# Substitutions in a minibinder against a SnoaL-like domain-containing protein

The target is a SnoaL-like domain-containing protein.

Target sequence: MGLTAMESNLDIIRATYEGASEENVRNLLAALAPNATWTEAAGFPYAGTYTGPEAIIANVFQRLATEWIDYRAEVHTYLADGDRVAAFGVYSGTYRKTGKAMTATFAHLYRLKDGKIVSMEQYVDSAMVRQALVD

Starting minibinder sequence: SELEAKEELLEKFVKFEEIARAVVEPLEDDKDDEDAMDEIIDAIYNFLMKIANALFGEASEEHKKKIKEAKKELKKEKEKIIAKR

All structures and binding effects described here are predicted by computation, and none is measured in the laboratory.

## 1. Lys12→His/Asn53→Leu

Engineered into the starting design, which serves as the initial reference, Lys12→His/Asn53→Leu is predicted to loosen binding greatly. In the reference, binder Lys12 forms a salt bridge with target Glu54, and binder Asn53 hydrogen-bonds to target Glu22. Both glutamates may lose a suitable partner, but the mutant cannot be placed reliably on the target, so its contacts are unknown.

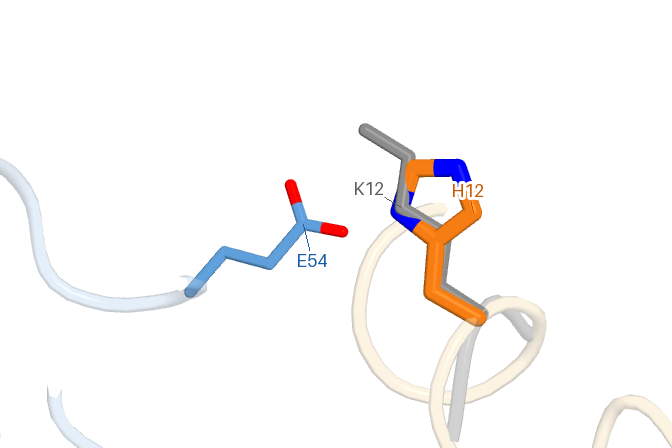
Lys12→His near target Glu54, with the mutant overlaid on the reference pose; the old side chain is gray, the new one orange and the target blue. Throughout, dashed lines are the polar contacts of just the one model drawn; a bond that most other predictions lack is treated as absent in the text.

## 2. Ala54→Gly

What Ala54→Gly does to predicted binding is weaken it sharply. Ala54, in the binder's third helix, rests against target Val25 and Arg26. Glycine removes its methyl group and generally destabilizes helices. Either effect could matter, although the modelled complex is too uncertain to show what happens.

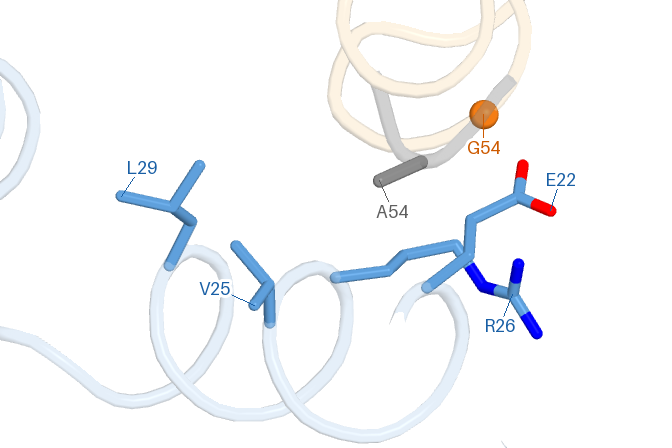
Ala54→Gly beside target Glu22, Val25, Arg26 and Leu29.

## 3. Ala22→Asn/Asp30→Phe

As a result of Ala22→Asn/Asp30→Phe, considerable predicted affinity is gained. Neither original residue, both in the binder's second helix, touches the target consistently. Now Asn22 hydrogen-bonds to target Gln62, while Phe30 lies against the target loop residues Arg96 and Lys97, whose long, positively charged side chains can suit an aromatic ring. Either contact may contribute, and the double mutant becomes the reference.

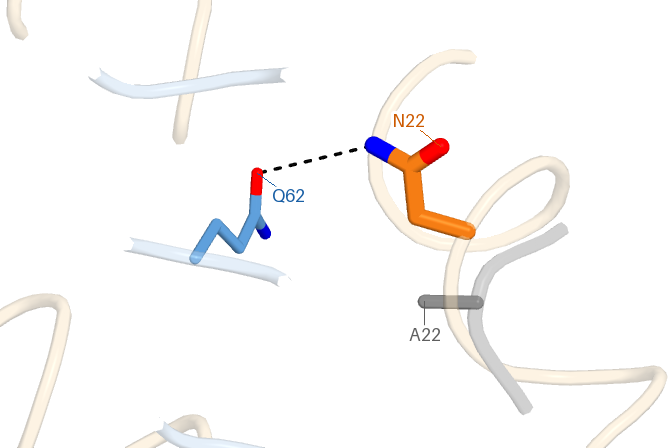
Ala22→Asn next to target Gln62.

## 4. Glu39→Leu

With Glu39→Leu, the binder is expected to hold the target less firmly. The glutamate, in the third helix, forms a salt bridge with target Arg96, which leucine only grazes. A backbone hydrogen bond between binder Asn53 and target Arg26 also disappears. Removing a negative charge beside target Arg96 is a plausible cause of the loss.

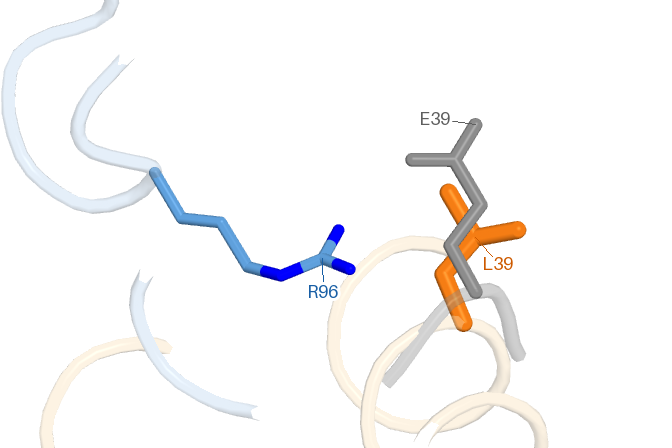
Glu39→Leu next to target Arg96.

## 5. Phe30→Asn/Lys50→Met

Carrying Phe30→Asn/Lys50→Met, the binder is predicted to attach less firmly. Asn30 scarcely reaches target Arg96, where the ring covered both Arg96 and Lys97. In the third helix, Met50 keeps the lysine's packing against target Ser21, Glu22 and Val25 but lacks its hydrogen bond to Ser21. Binder Asn22 also loses its bond to target Gln62, and these costs cannot be separated.

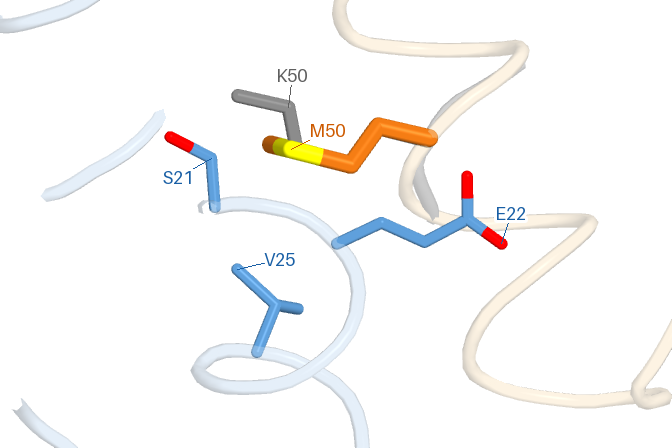
Lys50→Met beside target Ser21, Glu22 and Val25.

## 6. Lys12→Leu

Introduced into the reference, Lys12→Leu loosens modelled binding. Leucine at this first-helix position still touches target Glu54 but cannot form the lysine's salt bridge, and the hydrogen bond from binder Asn22 to target Gln62 is lost too. A positive side chain probably suits the neighbouring carboxylate better than a hydrocarbon does.

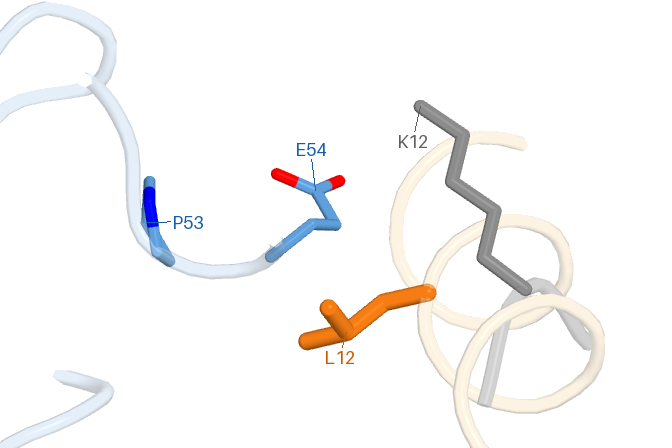
Lys12→Leu near target Pro53 and Glu54, with the reference binder overlaid on the mutant's pose.

## 7. Phe13→Val

The predicted effect of Phe13→Val is to strengthen binding greatly. The phenylalanine, in the first helix, spans target Glu54, Ile57 and Ala58, whereas valine touches only Ile57. However, binder Leu9 now reaches target Pro53 and Ile57, and binder Asn22 moves its hydrogen bond from target Gln62 to the backbone of Ala58. The smaller side chain may let the helix settle more favorably against the target. This mutant becomes the reference.

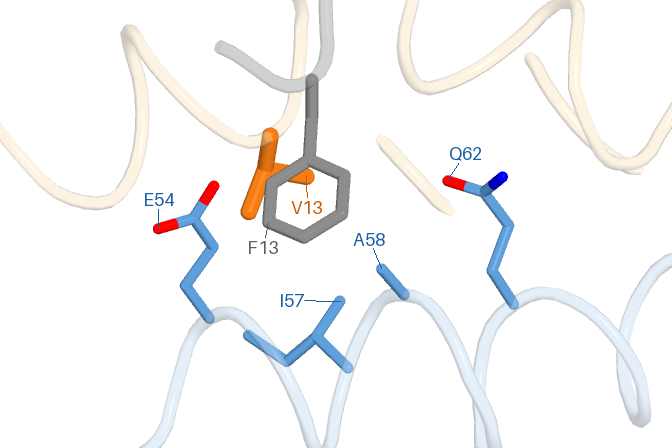
Phe13→Val among target Glu54, Ile57, Ala58 and Gln62.

## 8. Phe30→Tyr/Ile40→Tyr

As a result of Phe30→Tyr/Ile40→Tyr, much computed affinity is lost. Tyr30 retains the ring's contacts with target Arg96 and Lys97. In the third helix, Tyr40 meets target Thr66 instead of Arg96, and binder Ala43 also gains contact with Thr66. A bulky ring may fit poorly at position 40, but the contacts alone do not explain so large a decline.

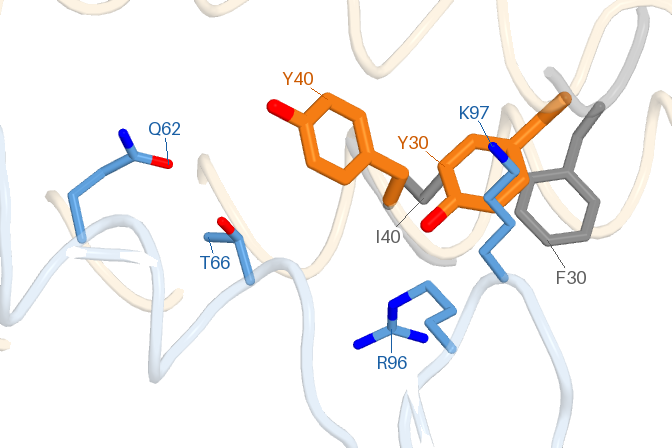
Phe30→Tyr/Ile40→Tyr with target Gln62, Thr66, Arg96 and Lys97.

## 9. Phe16→Ser/Ile44→Leu

With Phe16→Ser/Ile44→Leu, the binder is predicted to hold the target more firmly. Position 16, in a binder loop, has no persistent target contact before or after. Leu44, in the third helix, keeps the isoleucine's contact with target Thr66 but leaves Gln62.

Elsewhere, binder Ile19 comes to rest on target Ala58 and Gln62, and binder Asn22 regains its hydrogen bond to Gln62, although binder Lys12 loses its salt bridge with target Glu54. The benefit may therefore be indirect, arising through the second helix. Both substitutions enter the reference.

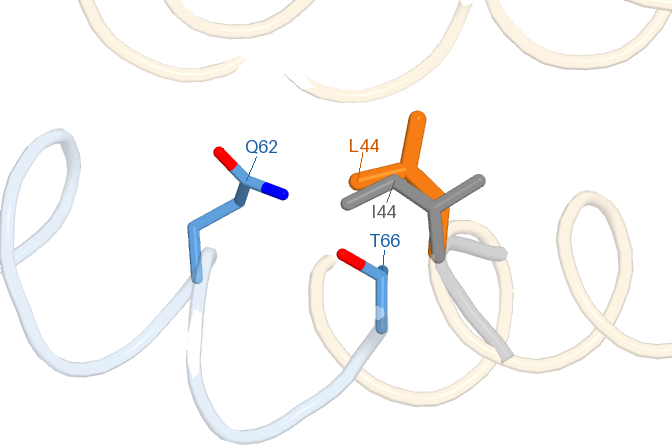
Ile44→Leu beside target Gln62 and Thr66.

## 10. Leu9→Gly/Ala54→Leu

Carrying Leu9→Gly/Ala54→Leu, the binder is expected to attach far less firmly. Gly9 gives up the leucine's packing against target Pro53, Glu54 and Ile57, merely brushing Glu54. Binder Leu54 meets the same target residues as the alanine, Val25 and Arg26. Binder Lys12 leaves target Glu54, and hydrogen bonds to target Gln62 and Ser21 vanish. A gap at one site and crowding at the other could both contribute.

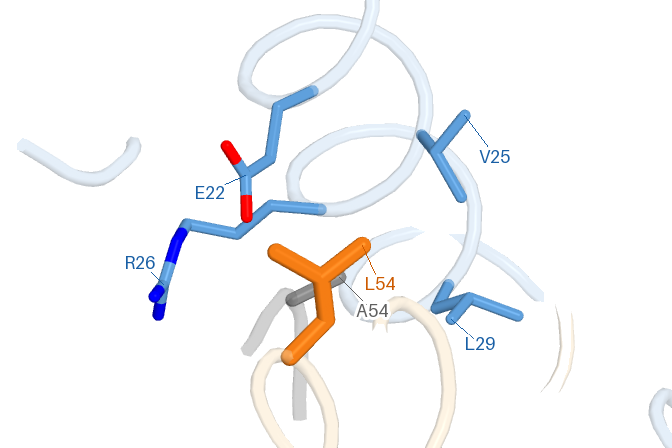
Ala54→Leu facing target Glu22, Val25, Arg26 and Leu29.

## 11. Ala54→Trp

Built into the reference, Ala54→Trp markedly loosens predicted binding. Tryptophan hydrogen-bonds to the backbone of target Arg26 and lies against Arg26, Leu29 and Ala30, but loses the alanine's contact with Val25. Around it, binder Lys50, Asn53 and Leu55 lose their packing against target Val25, Glu22 and Leu29, respectively. The large ring appears to make its own contacts by displacing its neighbours.

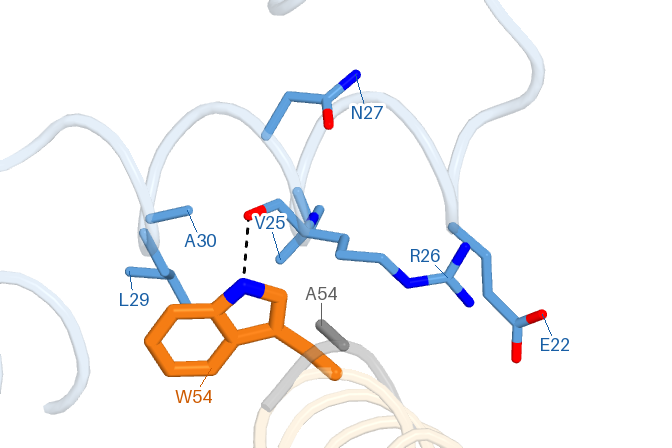
Ala54→Trp with target Glu22, Val25, Arg26, Asn27, Leu29 and Ala30.

## 12. Ile40→Ala/Ile51→Val

What Ile40→Ala/Ile51→Val does to computed binding is weaken it. Both substitutions shorten third-helix side chains. Ile40 lies against target Arg96, whereas alanine only skims Arg96 and Thr66. Binder Ile51 rests on target Ile57, whereas valine makes just a marginal contact with target Leu29. Reduced packing at either site or both probably accounts for the decline.

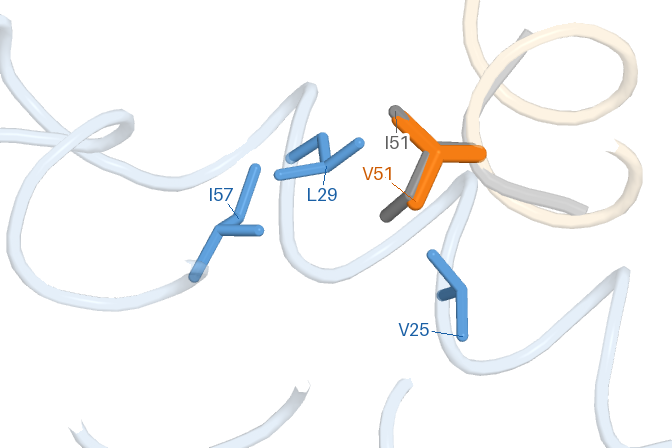
Ile51→Val near target Val25, Leu29 and Ile57.

## 13. Glu18→His/Ala54→Thr

Following Glu18→His/Ala54→Thr, predicted affinity falls steeply. His18, in the second helix, settles against target Ala58, which the glutamate hardly reaches, and Thr54 keeps the alanine's contacts with target Val25 and Arg26. Meanwhile, binder Ile19 leaves target Ala58 and Gln62, and binder Asn22 loses its bond to Gln62. Poor accommodation of the branched threonine would agree with the earlier position 54 mutants, but His18 may share the responsibility.

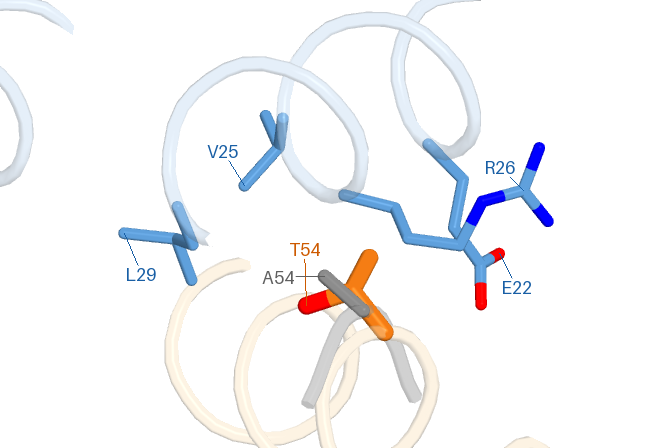
Ala54→Thr facing target Glu22, Val25, Arg26 and Leu29.

## 14. Phe30→Tyr/Glu39→Asp

With Phe30→Tyr/Glu39→Asp, the modelled binder holds the target about as firmly. Tyr30 only brushes target Arg96 and Lys97, and Asp39 lacks the glutamate's salt bridge to Arg96. Binder Asn22 loses its hydrogen bonds, but new packing of binder Glu18 against target Ala58 and Asn59, and of binder Val23 against target Thr66, may compensate. Unlike leucine, aspartate also keeps position 39 negative. The reference is retained.

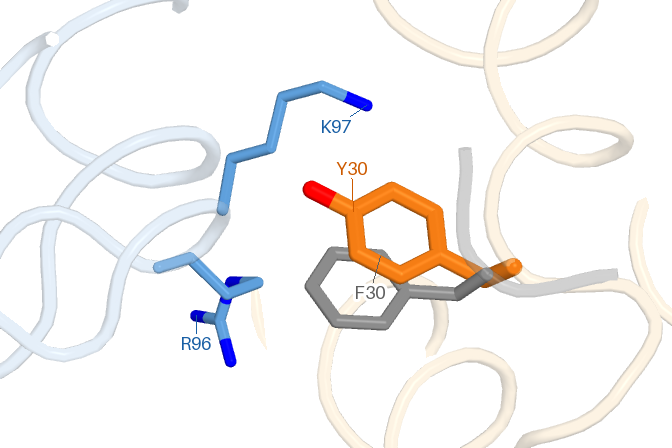
Phe30→Tyr beside target Arg96 and Lys97.

## 15. Asn22→Asp/Glu61→Pro

Carrying Asn22→Asp/Glu61→Pro, the binder is predicted to attach with roughly equal firmness. Asp22 trades hydrogen bonds to target Ala58 and Gln62 for a salt bridge with target Arg63, while sitting near the like charge of target Glu67. These effects may cancel. Position 61, in the binder's fourth helix, has no lasting target contact in either form. Neither substitution is kept.

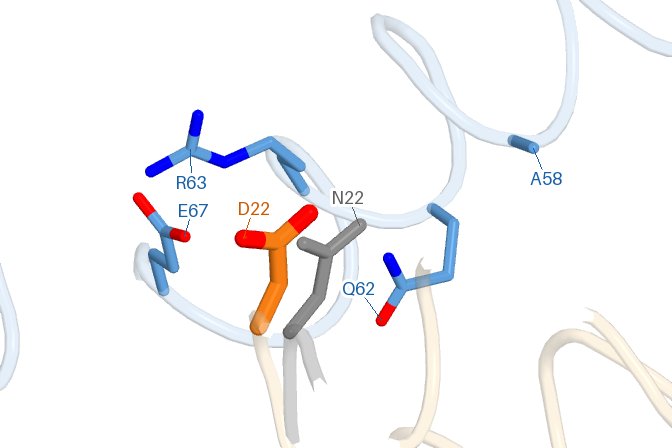
Asn22→Asp among target Ala58, Gln62, Arg63 and Glu67.

## 16. Ile19→Tyr/Ile51→Val

Engineered into the reference, Ile19→Tyr/Ile51→Val is expected to loosen binding. Ile19 lies against target Ala58 and Gln62; tyrosine stays on Ala58 and adds hydrogen bonds to target Glu54 and Gln62. Yet binder Asn22 loses its own hydrogen bonds, and Val51 again lacks the contact with target Ile57. Its presence in mutant 12 as well casts suspicion on Val51, although neither mutant isolates it.

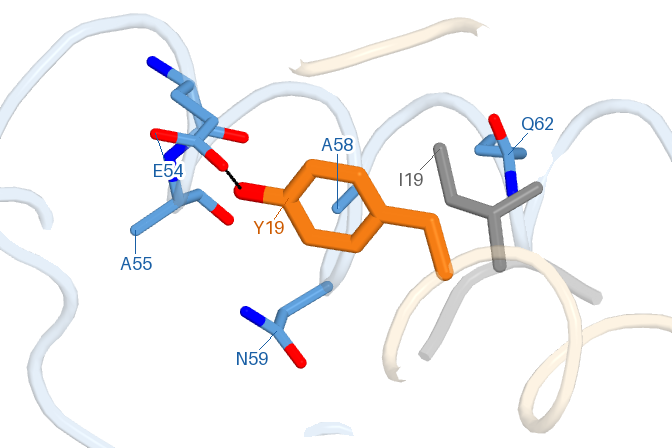
Ile19→Tyr with target Glu54, Ala55, Ala58, Asn59 and Gln62.

## 17. Glu18→Thr/Asn22→Gln

What Glu18→Thr/Asn22→Gln does to predicted binding is leave it essentially as is. Thr18, like the glutamate, hardly touches target Ala58 and Asn59. Gln22 keeps the hydrogen bond to target Gln62 and the packing against Arg63, and bonds to Asn59 in place of the Ala58 backbone. The longer amide seems to do much the same job, and the reference stands.

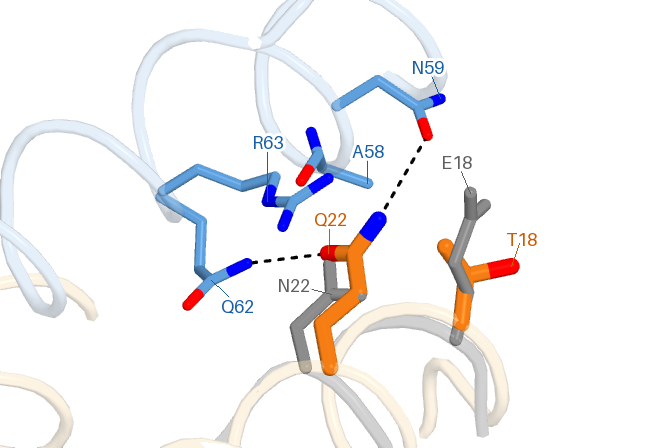
Glu18→Thr/Asn22→Gln near target Ala58, Asn59, Gln62 and Arg63.

## 18. Asp29→Glu/Lys50→Gln

As a result of Asp29→Glu/Lys50→Gln, computed affinity is neither appreciably gained nor lost. Glu29, in the second helix, preserves the salt bridge with target Lys97. Gln50 still hydrogen-bonds to target Ser21 and lies against Glu22 and Val25, suggesting that a long polar side chain can serve here without a positive charge. The reference is unchanged.

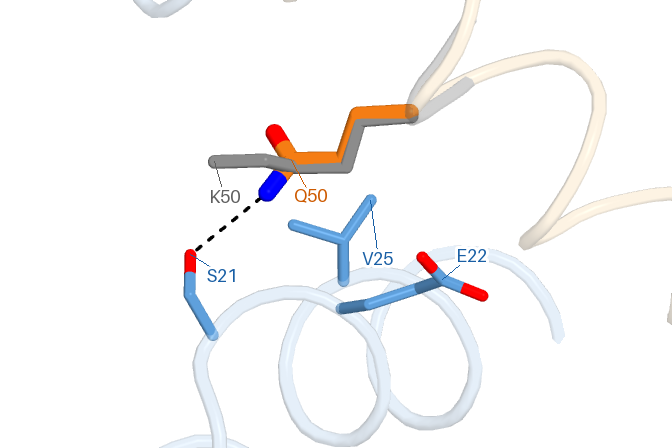
Lys50→Gln beside target Ser21, Glu22 and Val25.

## 19. Ile19→Asn/Phe47→His

With Ile19→Asn/Phe47→His, the binder is predicted to hold the target less firmly. Asn19 keeps the contacts with target Ala58 and Gln62 and hydrogen-bonds to Gln62, while binder Asn22 loses that bond. In the third helix, His47 retains the phenylalanine's contacts with target Phe61, Gln62 and Ala65 but no longer reaches Ile57. Both substitutions make a hydrophobic packing residue polar, so either could be responsible.

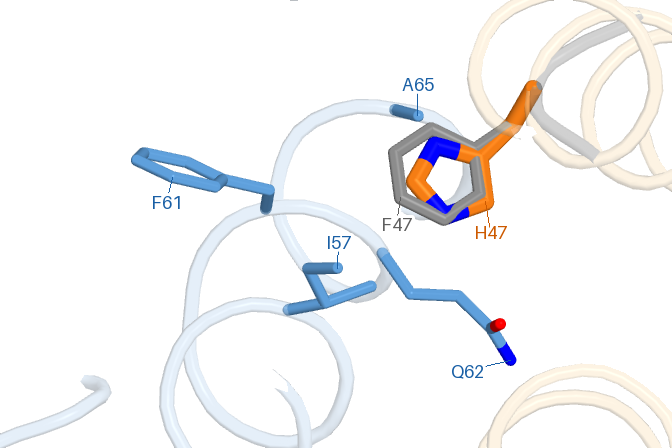
Phe47→His among target Ile57, Phe61, Gln62 and Ala65.

## The best design and the preferences of the target

The best design overall is mutant 9, which carries Phe13→Val/Phe16→Ser/Ala22→Asn/Asp30→Phe/Ile44→Leu. It is predicted to bind far more strongly than the starting design, and its interface is modelled with confidence.

Final sequence: SELEAKEELLEKVVKSEEIARNVVEPLEDFKDDEDAMDEIIDALYNFLMKIANALFGEASEEHKKKIKEAKKELKKEKEKIIAKR

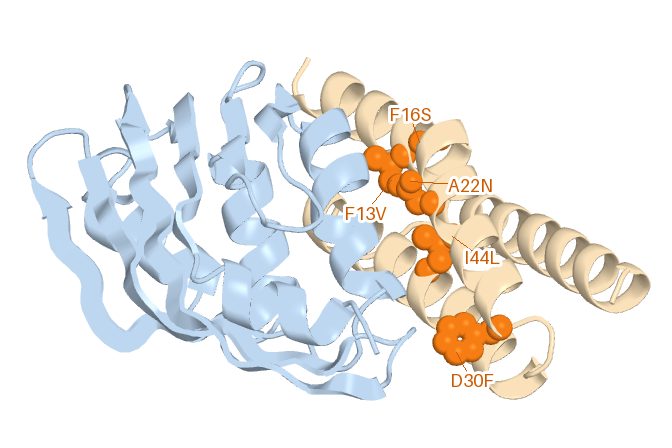
The final complex, with the target pale blue, the binder pale orange and the side chains that differ from the start as orange spheres.

The predictions favor a hydrophobic centre built around target Ile57, which binder Leu9, Val13, Phe47 and Ile51 all touch. Binder Ile19 extends this surface to target Ala58 and Gln62, binder Ala43 and Leu44 to target Thr66, and binder Leu55 to target Leu29. Fit seems to matter more than bulk. Valine is strongly preferred to phenylalanine at binder position 13, and alanine is favored at binder position 54, opposite target Val25 and Arg26. There, glycine and tryptophan each sharply reduce predicted binding, as do double mutants containing leucine or threonine.

Around this centre, the predictions favor side chains that complement the target's polar groups. The target's Arg96 and Lys97 loop suits acidic residues at binder positions 29 and 39, an aromatic ring at 30 and isoleucine at 40. Target Glu54 suits lysine at binder position 12, and target Ser21 a long hydrogen-bond donor, lysine or glutamine, at binder position 50. Binder position 22 suits a polar partner for target Gln62 or Arg63, with designs bearing asparagine, glutamine or aspartate faring similarly.

The predictions argue against resizing binder Ala54 and against placing leucine at the charged positions 12 and 39. Less conclusively, because the evidence comes from double mutants, they also discourage shortening binder Leu9, Ile40 or Ile51, placing tyrosine at 19 or 40, and replacing Ile19, Phe30 or Phe47 with smaller polar residues.